A lysine, set in a loop just after a methionine, is the landmark of the site we are looking at. It belongs to our target, a biotin/lipoyl attachment protein from Leuconostoc.

Here is the target sequence: MTINNVTSPITGSIWKIEIALGQKISAGETAIVLESMKAEFTVEAPFSGTVKDIKLSEGDVVYENDVIFTIEVDD

And here is the starting design, a 94-residue minibinder: DNIYYIDHNYRSPMMAVKARRRIDASDPDLERDLRASLRMGFNWFRKAAADAAGAPVEDAEEDERLIEEYADEILENRNYALFSDPLRRYAARQ

In silico complex, binder last:
């Protein structure tokens, strides 16, 4: 069992959070949509697992490399 | 008409991001946003390449020259459908 941090690729704001705490998510599923400079950045789950924590809320400012959510990956 | 959508995938072993950029040719901030967007993409690919090689991130000195050149070409020709081409060409160099 491993906790993986998923970080923001950009500085911007949280547009949509498509995941919920405890949700089982598959690699490639949409997790969080960010907005910056007239672009939408859809962050997908990099691994399959269970959503453990969601660090921010819709509308929040996020900085590049901030942890935005975490996934617990079963071994 | 004046609105273009450009899609690009940023993928590495540790991250999967789909970007969709809306370009409004009449936006007074277009030049600033275009240059910043190219810089973000170039930084991303340079960092991904360094991580894959297990090496330090290389100097970005040439990146600013390429950003200026590519942005000026897009703006001068008003050919926003080609916005993703500089990103693809840069990624291929890494």
């Amino acid at each position: 069992m491993t906790i993986n941090n998923v970080t923001s690729p950009i500085t911007g704001s949280i547009w949509k959070i498509e995941i919920a705490l405890g949700q089982k998510i598959s690699a490639g599923e949409t997790a969080i949509v960010l907005e910056s400079m007239k672009a939408e950045f859809t962050v997908e789950a990099p691994f399959s697992g269970t959503v453990k924590d969601i660090k921010l809320s819709e509308g929040d400012v996020v900085y590049e490399n901030d942890v935005i959510f975490t996934i617990e990956v079963d071994d | 008409d004046n609105i273009y959508y450009i899609d690009h995938n940023y993928r590495s072993p540790m991250m999967a991001v789909k970007a969709r950029r809306r370009i409004d040719a009449s936006d007074p901030d277009l030049e600033r946003d275009l240059r910043a967007s190219l810089r973000m993409g170039f930084n991303w690919f340079r960092k991904a390449a360094a991580d894959a090689a297990g090496a330090p991130v290389e100097d970005a000195e040439e990146d600013e020259r390429l950003i200026e050149e590519y942005a000026d070409e897009i703006l001068e020709n008003r050919n926003y459908a080609l916005f993703s081409d500089p990103l693809r060409r840069y990624a291929a160099r890494q």

All the structures and binding outcomes that follow are computed, not measured.

The binder lays its second strand alongside a target strand, pairing backbone to backbone with the target's E40, T42 and E44. Its first helix rests against the target's I10, M37 and F41, while its D27 and D33 form salt bridges with that landmark lysine, K38. We compare each mutant with the working design, meaning the best binder so far, and every substitution is in the binder.

## A16P

Introduced into this binder, A16P is a large setback for predicted binding. The binder's A16, in the second strand, makes a backbone hydrogen bond with the target's E44, and with proline no convincing complex emerges. Proline has no amide hydrogen and restricts the backbone, so it probably disrupts the strand pairing.

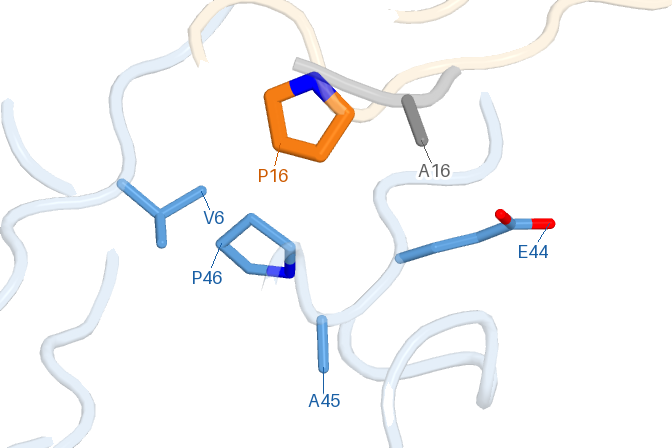
A16P, with the old side chain in gray, the new one in orange, and the target's V6, E44, A45 and P46 in blue. Dashes in these pictures mark polar contacts in a single prediction; the description keeps to bonds found in a majority of the models.

## K47I

Following K47I, predicted binding is sharply reduced. From the first helix, the binder's K47 hydrogen-bonds to the target's N65. Isoleucine is shorter and has no polar tip, which may be why this mutant cannot be placed reliably on the target.

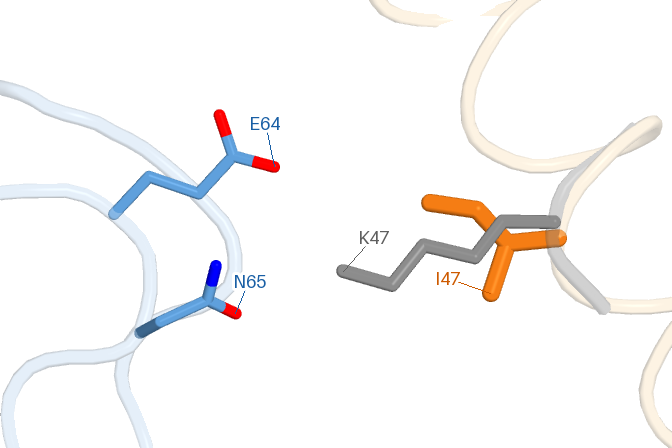
K47I, overlaid on the working design's pose, near the target's E64 and N65.

## W44L

W44L appears to improve modelled binding greatly. The tryptophan, in the binder's first helix, only grazes the target's P9, whereas leucine nestles against P9, I10 and F41. A smaller aliphatic side chain seems to fit this hydrophobic patch better than a broad ring. Contacts also appear elsewhere: the binder's M14, A16 and K47 now lean on the target's F47, E44 and E64, respectively. This becomes our working design.

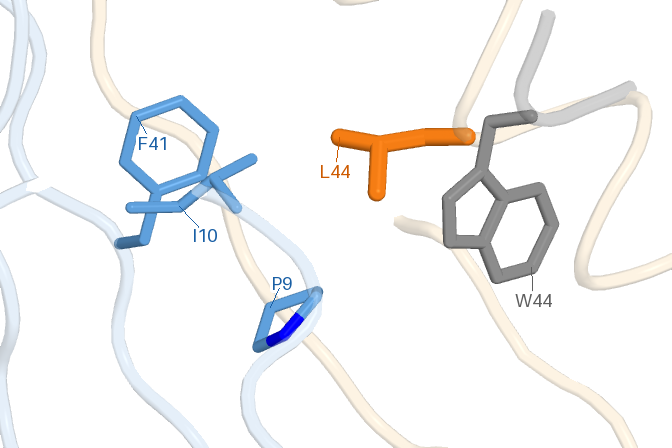
W44L beside the target's P9, I10 and F41.

## M40R

As for M40R, the mutant is predicted to bind far more loosely. The binder's M40 reaches from the first helix to the target's I10, M37 and F41, and with arginine there is no dependable bound arrangement. The likely cost is putting a charge among nonpolar side chains.

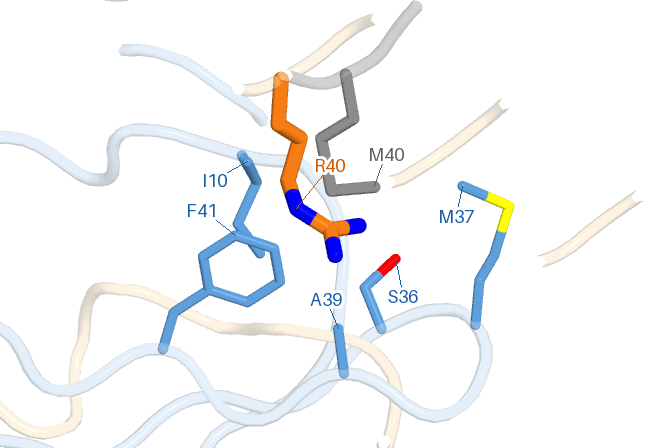
M40R, superimposed on the working design's pose, with the target's I10, S36, M37, A39 and F41.

## R20P

If I had to sum up the prediction for R20P, it would be much worse. The binder's R20 pairs its backbone with the target's E40, and the mutant finds no clear way to sit. Proline may disturb that pairing, but the arginine side chain goes too, and this mutant cannot separate the two effects.

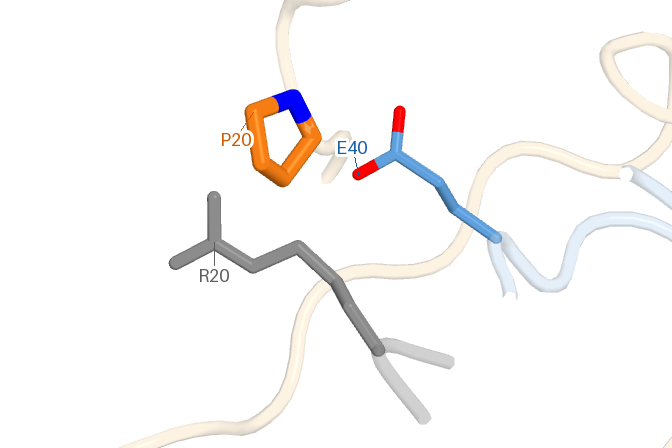
R20P, laid onto the working design's pose, opposite the target's E40.

## R20A

In this binder, R20A is a major setback for computed binding. Again no credible complex forms, although alanine could make the same backbone hydrogen bond to the target's E40. So the arginine side chain itself seems to matter, for a reason the contacts do not reveal.

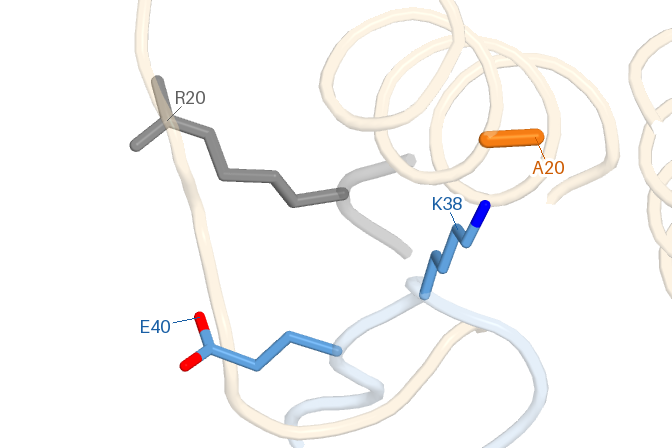
R20A, overlaid on the working design's pose, near the target's K38 and E40.

## S37Q and N43R

Following S37Q and N43R together, predicted binding is enhanced. Neither original residue, both in the binder's first helix, keeps a steady hold on the target. Now the glutamine hydrogen-bonds to the backbone of the target's M37, and the arginine lies against the target's E64 and forms a salt bridge with it. Longer side chains plausibly span gaps the shorter ones cannot, though we cannot credit either alone. Both carry forward.

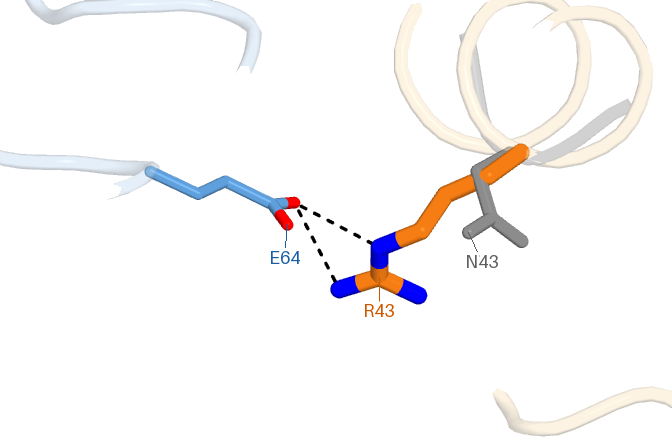
N43R beside the target's E64.

## R21F

R21F appears to improve binding in the model. In the working design, this second-strand arginine touches only the target's A39. Phenylalanine touches both A39 and F41, and the binder's M40 gains contact with the target's S36. An aromatic ring presumably suits this nonpolar face of the target strand better than a charged group does. We keep the substitution.

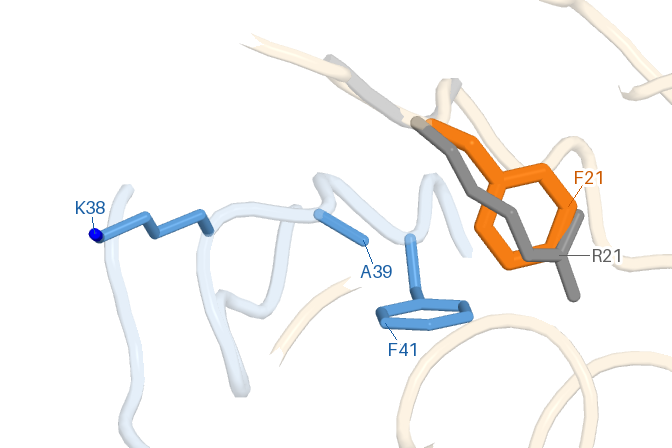
R21F with the target's K38, A39 and F41.

## M14L

With M14L, the binder is expected to hold the target far more loosely. The binder's M14, in a loop, rests on the target's F47, and the leucine mutant has no well-defined placement. Both side chains are hydrophobic, so methionine's reach and flexibility may be what counts.

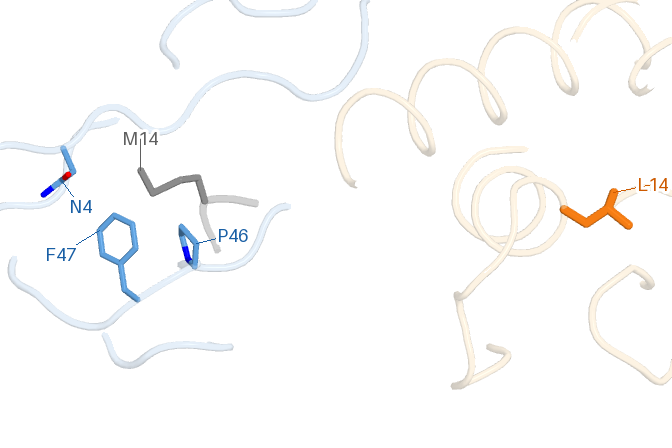
M14L, superimposed on the working design's pose, near the target's N4, P46 and F47.

## K47R

In a word, the prediction for K47R is neutral. Arginine does what lysine now does: it lies against the target's P9 and E64, forms a salt bridge with E64 and hydrogen-bonds to N65. Elsewhere, the binder's F21 loses touch with the target's A39. Either long, positive side chain seems to serve, and the working design keeps lysine.

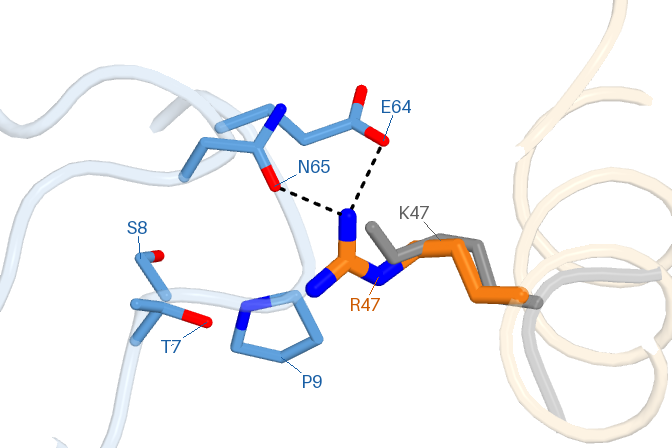
K47R among the target's T7, S8, P9, E64 and N65.

## M40I and K47L

Introduced together, M40I and K47L are a large setback for predicted binding. The binder's M40 contacts the target's I10, S36, M37 and F41, and its K47 makes polar links to the target's E64 and N65. The double mutant yields no trustworthy complex. Losing the lysine's charged tip echoes K47I and might be enough, so we cannot judge isoleucine at binder position 40 on its own.

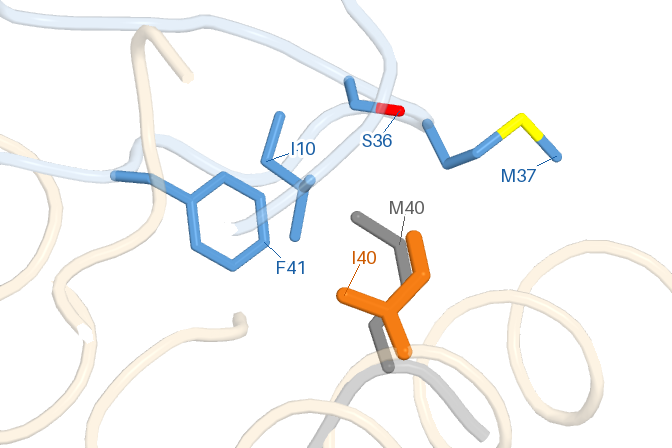
M40I, laid onto the working design's pose, with the target's I10, S36, M37 and F41.

## P86A

Following P86A, computed binding is enhanced. This position is in the binder's third helix, where neither proline nor alanine makes lasting contact with the target. The only change at the interface is that the binder's F21 slips off the target's A39, so the contacts do not explain the gain. Alanine may simply suit a helix better. It joins the working design.

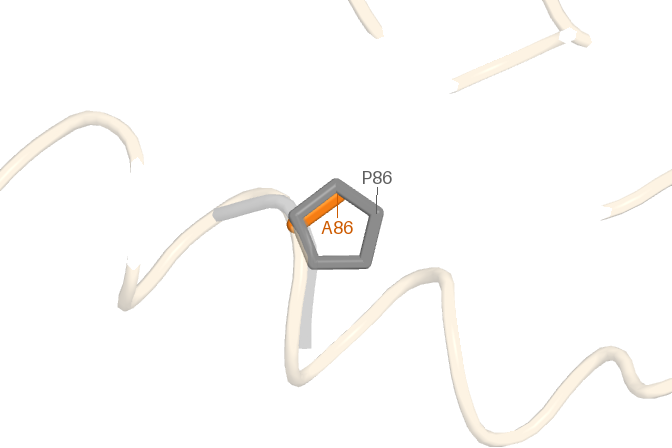
P86A, with no target residue close enough to be drawn.

## R43A and L44P

R43A with L44P appears to have little effect on predicted binding. Alanine gives up the salt bridge to the target's E64, and proline keeps contact with the target's P9 and I10 but not F41. Other contacts shift both ways. For instance, the binder's R22 gains a backbone hydrogen bond with the target's K38, while the binder's Q37 leaves the target's A39. Gains may offset losses, but neither substitution is tested alone, and neither is kept.

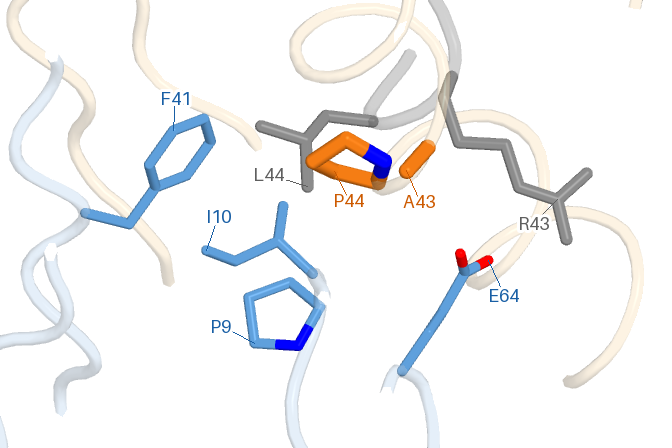
L44P and R43A with the target's P9, I10, F41 and E64.

## A19M

As for A19M, this mutant is predicted to bind more loosely. Both alanine and methionine touch the target's F41 from the second strand, but with methionine the binder's F21 trades F41 for the target's A39. The binder's A36 and Q37 also stop packing against the target's M37 and A39, respectively. The larger side chain probably crowds its neighbours.

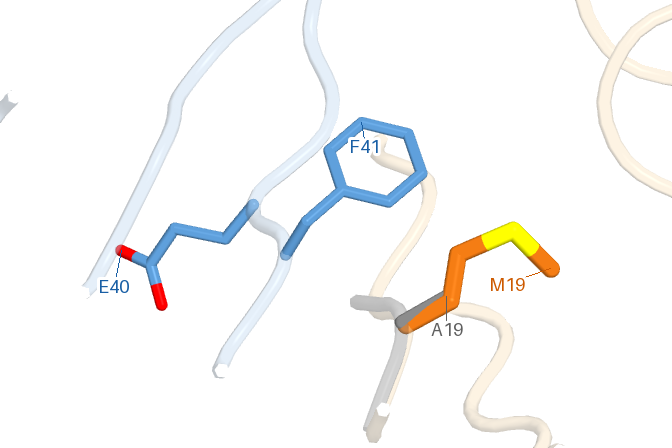
A19M beside the target's E40 and F41.

## P13I

Summed up briefly, the prediction for P13I is far worse. The binder's P13 only brushes the target's P46 and F47, yet the mutant cannot be docked with any certainty. So light a contact hardly explains that. Perhaps proline shapes the loop that presents the binder's M14 and leads into the second strand.

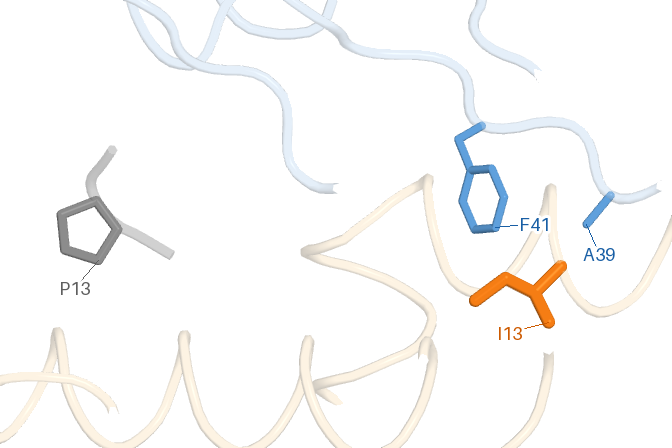
P13I, overlaid on the working design's pose, with the target's A39 and F41.

## A16S

Introduced into this binder, A16S is a neutral change for modelled binding. Serine retains alanine's backbone hydrogen bond and packing with the target's E44, and adds a further hydrogen bond to it. That bond may merely replace one with water. Alanine stays.

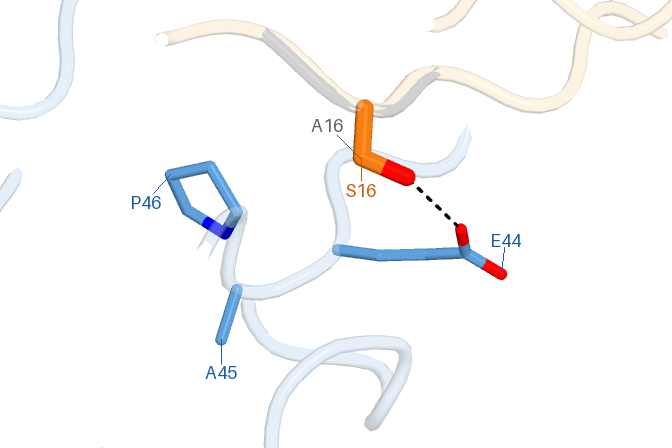
A16S next to the target's E44, A45 and P46.

## A16T

Following A16T, predicted binding is essentially unaltered. Like alanine, threonine pairs with the backbone of the target's E44 and rests against that residue. Taken with serine and proline, this suggests that the position needs an intact strand backbone more than one particular small side chain. We stay with alanine.

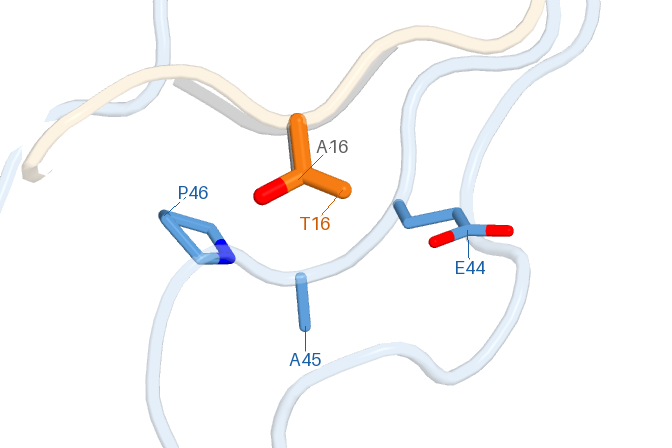
A16T next to the target's E44, A45 and P46.

## K18H and L44F

K18H with L44F appears to impair computed binding. In the second strand, histidine keeps the backbone bond to the target's T42 but loses lysine's contact with the target's E44. Phenylalanine touches the target's P9, I10 and F41, just as leucine does, while the binder's Q37 exchanges packing on the target's A39 for a hydrogen bond to the backbone of K38. The cost could lie in removing a lysine beside a glutamate, in returning a ring to binder position 44, or in both.

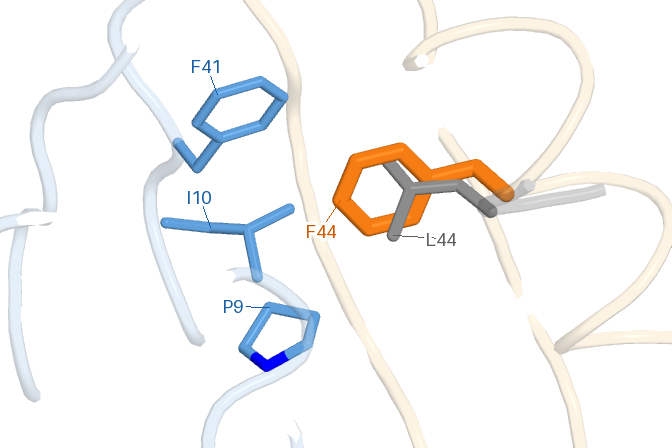
L44F against the target's P9, I10 and F41.

## The design and its target

The best design of the series carries R21F, S37Q, N43R, W44L and P86A. It is predicted to bind far better than the start, and its interface is modelled with confidence.

Here is its sequence: DNIYYIDHNYRSPMMAVKARFRIDASDPDLERDLRAQLRMGFRLFRKAAADAAGAPVEDAEEDERLIEEYADEILENRNYALFSDALRRYAARQ

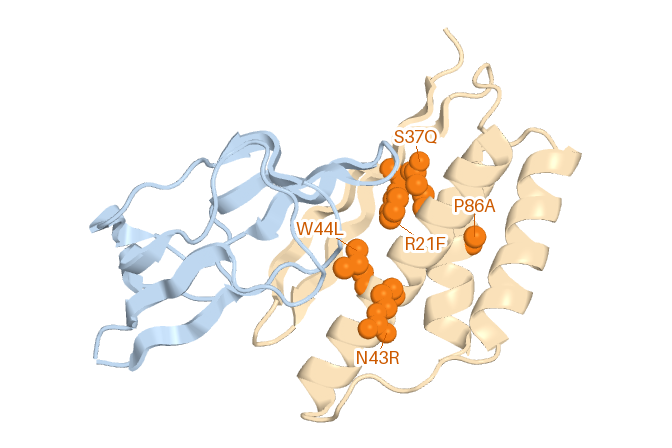
The whole final complex, with the target in pale blue, the binder in pale orange, and side chains that differ from the start as orange spheres.

So what does this target want? The predictions favor, first, a paired strand, with binder positions 16, 18 and 20 bonded to the backbone of the target's E44, T42 and E40. Position 16 accepts alanine, serine or threonine, lysine is the safer choice at 18, and 20 does best with arginine. Avoid proline at 16 and 20.

Second, they favor a well-fitted hydrophobic cover for the target's P9, I10, M37 and F41. On the binder, that means a small alanine at 19, phenylalanine at 21, methionine at 40 and leucine at 44. Avoid bulk at 19, arginine at 40 and tryptophan at 44.

Third, they favor polar partners around that patch. Binder position 47 wants lysine or arginine, rather than an aliphatic residue, facing the target's E64 and N65, and the binder's aspartates at 27 and 33 meet the target's K38. The binder's Q37 and R43 help as a pair, though the arginine can be spared in at least one setting.

Finally, the predictions favor residues that may work partly through the binder's own shape: proline at 13, next to the methionine at 14 that reaches the target's F47, and alanine rather than proline at 86, away from the interface.